# Antibody Fv design against MLP328

The target was MLP-like protein 328 (MLP328) from Arabidopsis thaliana.

Target sequence: MATSGTYVTEVPLKGSAEKHYKRWRSENHLFPDAIGHHIQGVTIHDGEWDSHGAIKIWNYTCDGKPEVFKERREIDDENMAVTFRGLEGHVMEQLKVYDVIFQFIQKSPDDIICKITMIWEKQNDDMPEPSNYMKFVKSLAADMDDHVLKA

Starting Fv, with the heavy and light chains each numbered sequentially: VH: EVQLVQSGAEVKKPGSSVKVSCKASGGTFSSYAIGWVRQAPGQGLEWMGGIIPIFGTADYAQKFQGRVTITADESTTTAYMELSGLTSDDTAVYYCAREGDYWYGMDVWGQGTTVTVSS VL: EIVLTQSPDFQSVTPKEKVTITCRASQSIGSSLHWYQQKPDQPPKLLIKYASQSFSGVPSRFSGSGSGTDFTLTINGLEAEDAGTYYCHQSSSLPYTFGPGTKVDIK

The predicted pose of the binder on its target:
């Protein structure tokens, strides 16, 4: 069992990479409305919705359990990538490092890939690897797809 | 069923402090925010601050920054709000409220604690 | 911090008529807007969460709508027990804030 690692996956999405990126970069206030069974709330702790370095608090349900997570985001517009760096929350009791990068890549006029990279380190050797959180963030990207396509 | 029970009414002198307790029963204490909201006589609701117990730190409205301290004790499932430097403008009913379940909103409210600040 | 305004400040309404209360946010808050009813000498009660979702046990005459910056609470067929003060509350950005309230009386 590794004490640290990197998970990478790709989620095929439809439409515009720029519109999907904007949703994740700047429009997190729309998440509860779009995918409310996963994300029940997003609150700005510091900064603005679209600010590099903003701190946001997420209320979500993972494996049927309500959890809370505080992150600082980094925005990379050149690569259409946003990084959520874990600060506090249920996941941080398991992990001392938890960074999730969402990158949106246009493959053809109507087909894109969301590349999800999760960089993690366990709090200690007894903690499980965060495969459940990777499944969770994959489902967020997949389920958000329908709500960006129409825009 | 989640319930919030607050400590009793207090009469305080200007310049002193008050500490109000909010005991939670039922539900999961660590995951949900406990917010503090006050209401002066005949006035609206004013959010003072709140705490999510698992974070261990509180957030405050700017108006109260430096005068209010909000804490949580997971072992007793009790939140506390302490307001210092009291003036007559701090005479109000002080509520604790849980920001509940899957949807943000203050779904459970304490009964309120009347704090009267008079000479 | 996000300022919420409400309109009107006060309504006196004949029973069975429709009440409309608006809440406007100083910036977009998505659907992170909640409505409370407060009767004299009682704590507030949650009516509508997340702009449009009725809280458990709330009569069907209460409904909410809106997103972004403009939100509406509607009481369709006002009843005598609905007299009180109605507040909007945003949970989009810390610090959380409340609207100033709308008092509804029975004519």

All structures and outcomes here are computed predictions, not laboratory measurements.

1. Heavy G105Y/M106F/V108Y was predicted to impair binding severely. None of these CDR-H3 positions had steadily touched the target, and the candidate could not be placed reliably. The bulkier side chains may have disturbed the loop. The starting Fv remained the working design.

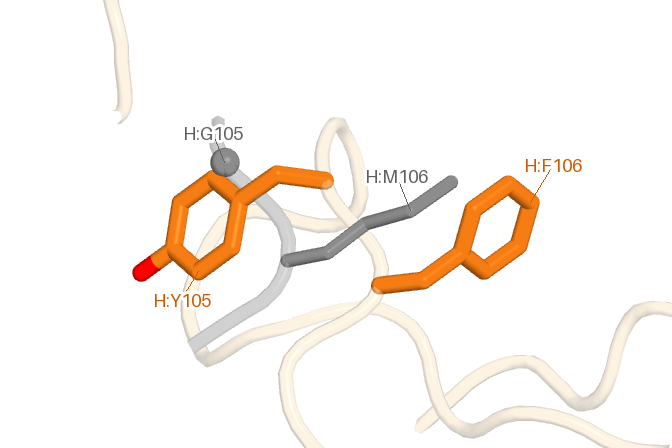
Heavy G105Y/M106F, with old side chains gray and new ones orange; target residues, blue in close-ups, are too distant to appear. In every panel, a dashed line is a polar contact in that particular model; the text follows the consensus of the predictions, so the two can differ.

2. Heavy S30R gave higher predicted affinity and was carried forward. The serine in CDR-H1 had no steady contact, whereas arginine formed a salt bridge with target Glu93, which its length and positive charge likely suited. Heavy Tyr104 also settled against target Pro32.

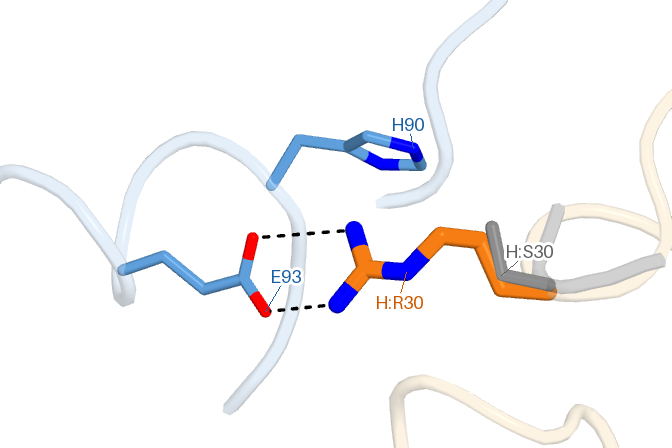
Heavy S30R with target His90 and Glu93.

3. The heavy R30S/F55W candidate was modelled to bind far less tightly than the working design, with no dependable placement. It removed the arginine paired with target Glu93 and enlarged heavy Phe55, which had rested against target Ile57, Val68, Lys70, Glu88 and Gly89. Tryptophan may have been too large, but its effect was not isolated.

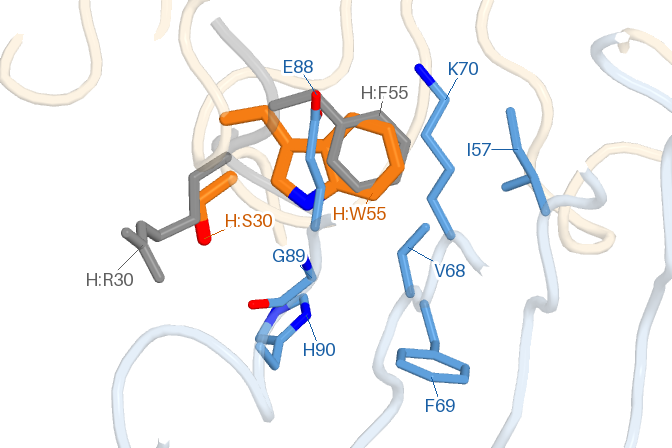
Heavy R30S/F55W with target Ile57, Val68 to Lys70 and Glu88 to His90.

4. Our model estimated that heavy R30S/F55Y greatly diminished binding. The placement was again uncertain. The site around heavy Phe55 may not have accepted even an added hydroxyl, although the loss of heavy Arg30 clouded that inference.

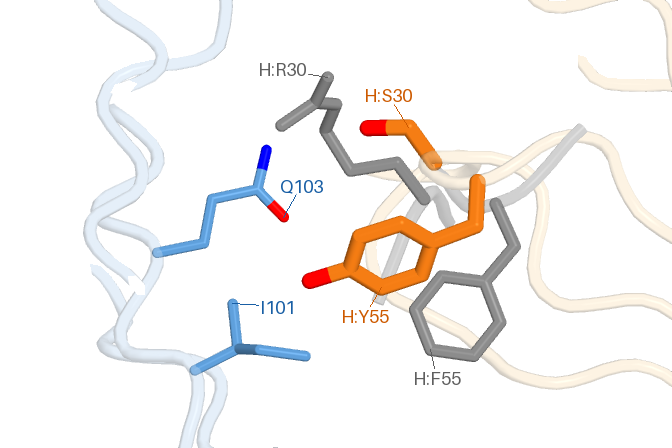
Heavy R30S/F55Y with target Ile101 and Gln103, the old binder overlaid on the new pose.

5. With heavy R30N and light G30N, the predicted interaction lost strength. Heavy Asn30 traded the salt bridge for a hydrogen bond to target His90, while light Asn30 leaned on target His29, which glycine had only grazed. These neutral contacts apparently could not offset the lost charge pair and reduced CDR-H3 packing.

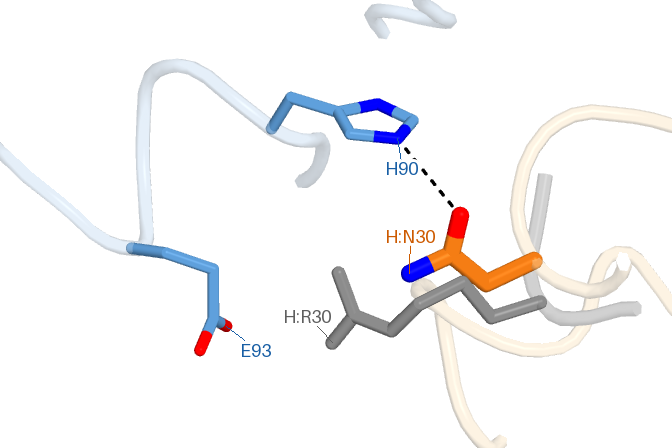
Heavy R30N with target His90 and Glu93.

6. For heavy W103F with light S32Y/S93R, computed binding was slightly diminished. Heavy Phe103 spread beyond target Asn59 across the neighbouring strands, light Tyr32 gained a hydrogen bond to the target Val42 backbone, and light Arg93 formed a salt bridge with target Glu48. Packing lost elsewhere, against target Pro32 and Thr43, may have outweighed these gains.

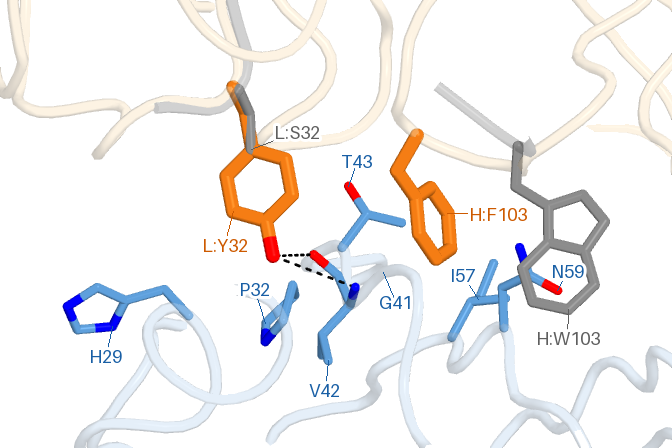
Heavy W103F and light S32Y with target His29, Val42, Thr43, Ile57 and Asn59, the old binder overlaid on the new pose.

7. Heavy R30S with light S92R was predicted to impair binding severely, and no reliable complex emerged. Light Ser92 had shared a backbone hydrogen bond with target Ile44. Arginine may have crowded that close approach, but the candidate also lacked heavy Arg30, so neither change could be blamed alone.

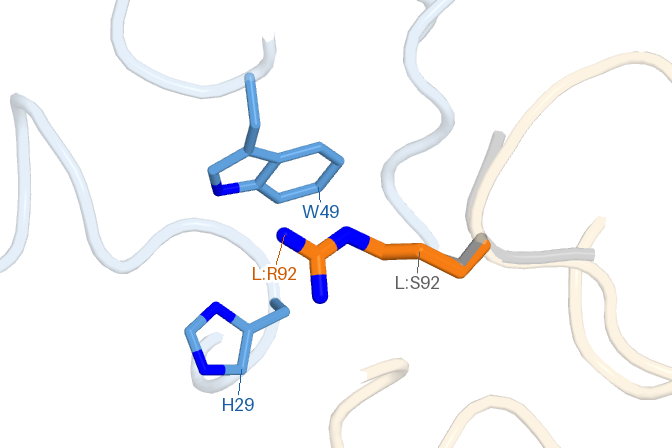
Light S92R with target His29 and Trp49.

8. Heavy G35S/G50W with light S32Y had higher predicted affinity and became the working design. None of the old residues had steady contacts. Heavy Trp50 now lay against hydrophobic target Ile57, and light Tyr32 hydrogen-bonded to the target Val42 backbone, while heavy Ser35 stayed off the target. The aromatics plausibly spanned gaps that the small residues had left open.

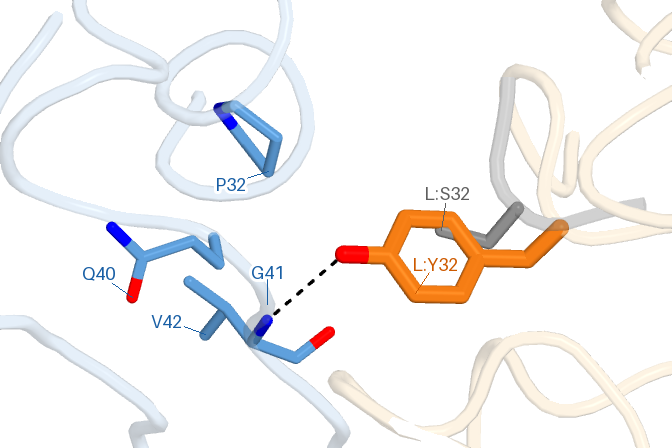
Light S32Y with target Pro32, Gln40, Gly41 and Val42.

9. The heavy S35G/W50G candidate was expected to bind less tightly. Glycine gave up the tryptophan's packing on target Ile57, and light Tyr96 lost its hydrogen bond to target Thr43. Since light Tyr32 remained, the heavy pair evidently mattered, most likely through the tryptophan.

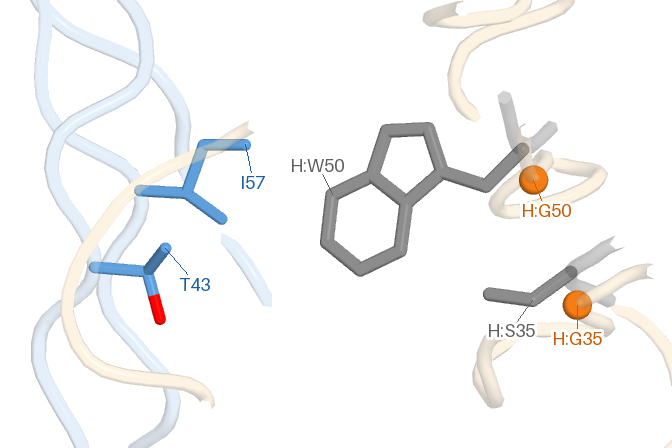
Heavy S35G/W50G with target Thr43 and Ile57.

10. Our model estimated that heavy R30S/S35G diminished binding. The salt bridge to target Glu93 vanished, heavy Ser30 only brushed target His90, and heavy Ser31 lost its hydrogen bond to that histidine. Heavy position 35 had no steady contact either way, making the missing arginine the likelier cause.

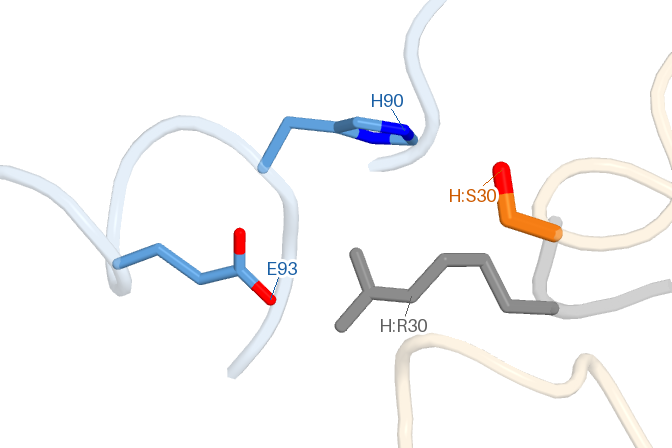
Heavy R30S with target His90 and Glu93.

11. With heavy S35G/E99Y/W103F and light S93R, the modelled interaction gained a little strength, and all four changes were kept. Light Arg93 retained the serine's packing on target Ile44, adding a hydrogen bond to the target Gly47 backbone and a salt bridge with target Glu48. Heavy Phe103 covered less of the target than tryptophan had, and heavy positions 35 and 99 remained off it. The charge pair was a plausible contributor, though never tested alone.

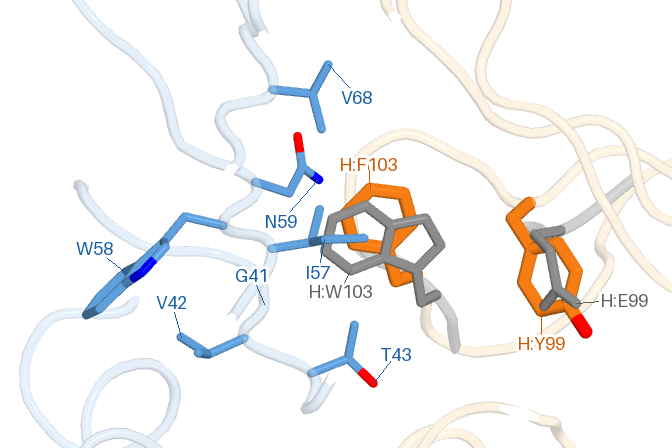
Heavy E99Y/W103F with target Gly41 to Thr43, Ile57 to Asn59 and Val68.

12. For heavy F103R with light S91N, predicted binding was roughly preserved, and the working design stood. Heavy Arg103 left target Ile57, Trp58 and Asn59 for target Pro32 and Gln40, apparently an even exchange. Light Asn91 kept the hydrogen bond to target Thr43, which came from the binder's backbone and so needed no serine.

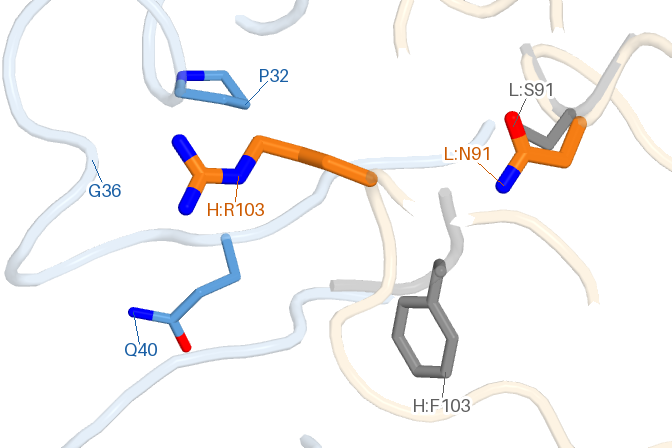
Heavy F103R and light S91N with target Pro32, Gly36 and Gln40, the old binder overlaid on the new pose.

13. Heavy G35S/F103W was predicted to make little difference and was not adopted. The larger ring added contact with target Gly41 and Thr43, while heavy Ser35 again had no steady partner. Heavy Tyr104 lost packing on target Gln40 and light Tyr50 lost its hydrogen bond to target Asp33, perhaps cancelling any benefit.

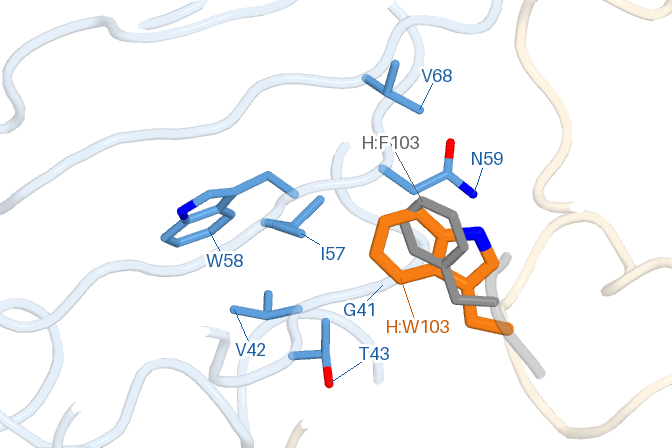
Heavy F103W with target Gly41 to Thr43, Ile57 to Asn59 and Val68.

14. Heavy F55K gave far lower predicted affinity. Phenylalanine had nestled among target Ile57, Val68, Phe69, Lys70, Glu88 and Gly89, whereas lysine touched only target Glu93. Heavy Glu74 also came close to that like-charged residue. This single change suggested that the patch needed a nonpolar ring more than a positive charge, despite the nearby acids.

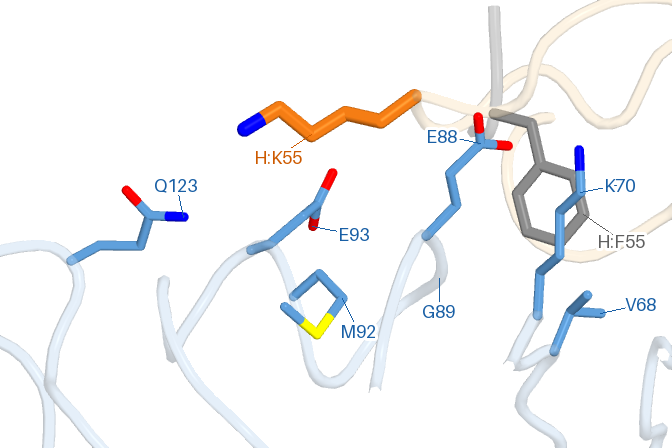
Heavy F55K with target Val68, Lys70, Glu88, Gly89 and Glu93.

15. The candidate with heavy Y102T/Y104W and light G30Y was modelled to bind far more tightly and became the working design. Heavy Thr102 maintained packing on target Gln40, while heavy Trp104 exchanged the tyrosine's contacts there for target Pro32. Light Tyr30 reached target His29 and Trp49, where glycine had made no steady contact. Both new aromatics met target rings and may have buried more surface, but their contributions were not separated.

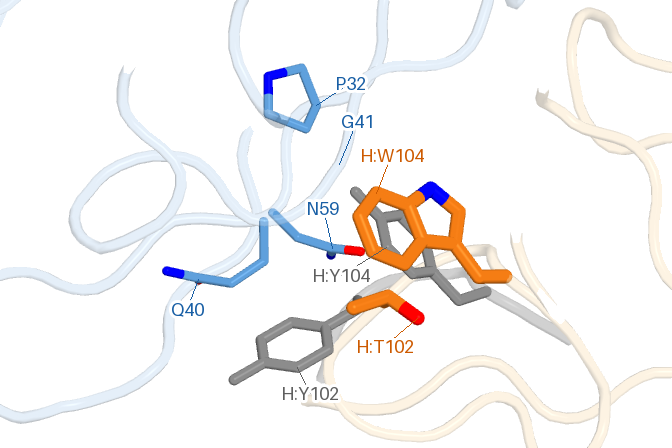
Heavy Y102T/Y104W with target Pro32, Gln40, Gly41 and Asn59.

16. Our model estimated that heavy F103R left binding about the same, and phenylalanine stayed. Arginine gave up packing on target Thr43 and Ile57 to Asn59, but formed a salt bridge with target Asp33 and hydrogen bonds to the target backbone at Pro32 and Gln40. These polar contacts seemed to compensate for the ring.

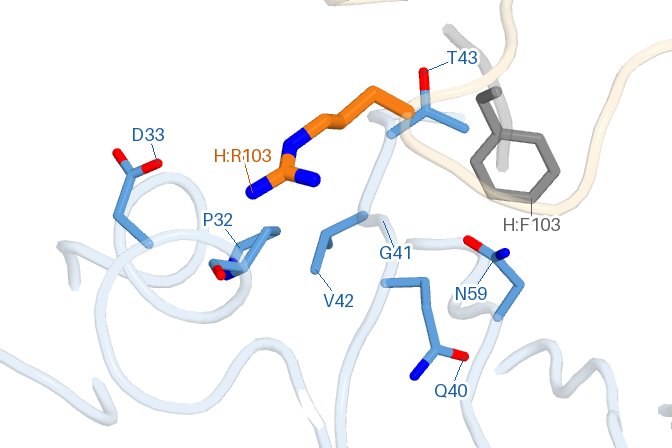
Heavy F103R with target Pro32, Asp33, Gln40, Thr43 and Asn59.

17. With heavy S31T/F103R, the predicted interaction kept about the same strength, and neither change was retained. Heavy Thr31 preserved the serine's hydrogen bond to target His90 and added packing there and on target Glu67 and Val68. Heavy Arg103 again left the strands around target Ile57 to pair with target Asp33. The threonine's extra contacts brought no evident advantage.

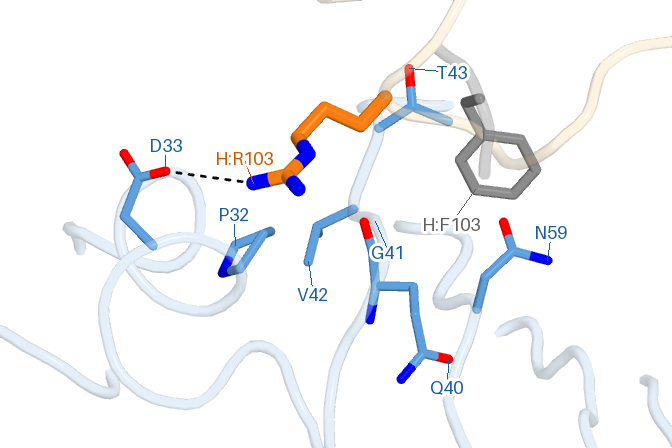
Heavy F103R with target Pro32, Asp33, Gln40 to Thr43 and Asn59.

The best design overall was candidate 15, predicted to bind far better than the starting Fv through a confidently modelled interface. It carried heavy S30R/G50W/E99Y/Y102T/W103F/Y104W and light G30Y/S32Y/S93R.

Final design: VH: EVQLVQSGAEVKKPGSSVKVSCKASGGTFRSYAIGWVRQAPGQGLEWMGWIIPIFGTADYAQKFQGRVTITADESTTTAYMELSGLTSDDTAVYYCARYGDTFWGMDVWGQGTTVTVSS VL: EIVLTQSPDFQSVTPKEKVTITCRASQSIYSYLHWYQQKPDQPPKLLIKYASQSFSGVPSRFSGSGSGTDFTLTINGLEAEDAGTYYCHQSSRLPYTFGPGTKVDIK

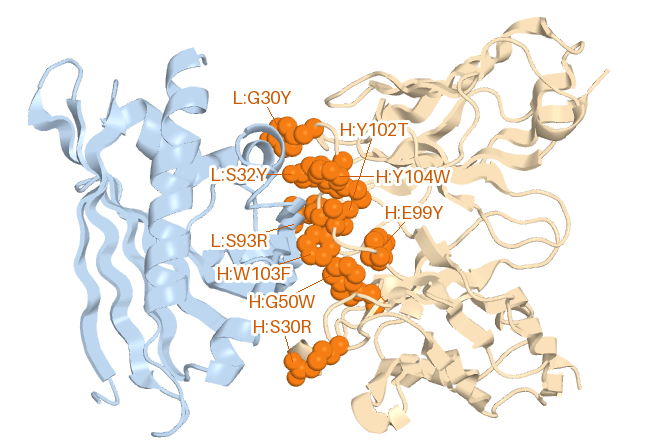
The final complex, with the target pale blue, the binder pale orange and side chains that differ from the start as orange spheres.

The predictions favored phenylalanine at heavy 55 against the patch around target Val68, and arginine at heavy 30 opposite target Glu93; single changes supported both. Combined changes pointed to tryptophans at heavy 50 and 104, tyrosines at light 30 and 32 beside target His29 and Trp49, and, more tentatively, arginine at light 93 for target Glu48. Light 91, 92 and 94 held the target strand at Thr43 and Ile44 through their backbones. Heavy 103 accepted either an aromatic ring or arginine. The predictions disfavored lysine at heavy 55 and every candidate that gave up heavy Arg30. With less certainty about the individual changes, they also argued against larger rings at heavy 55, arginine at light 92, and added bulk across heavy 105, 106 and 108.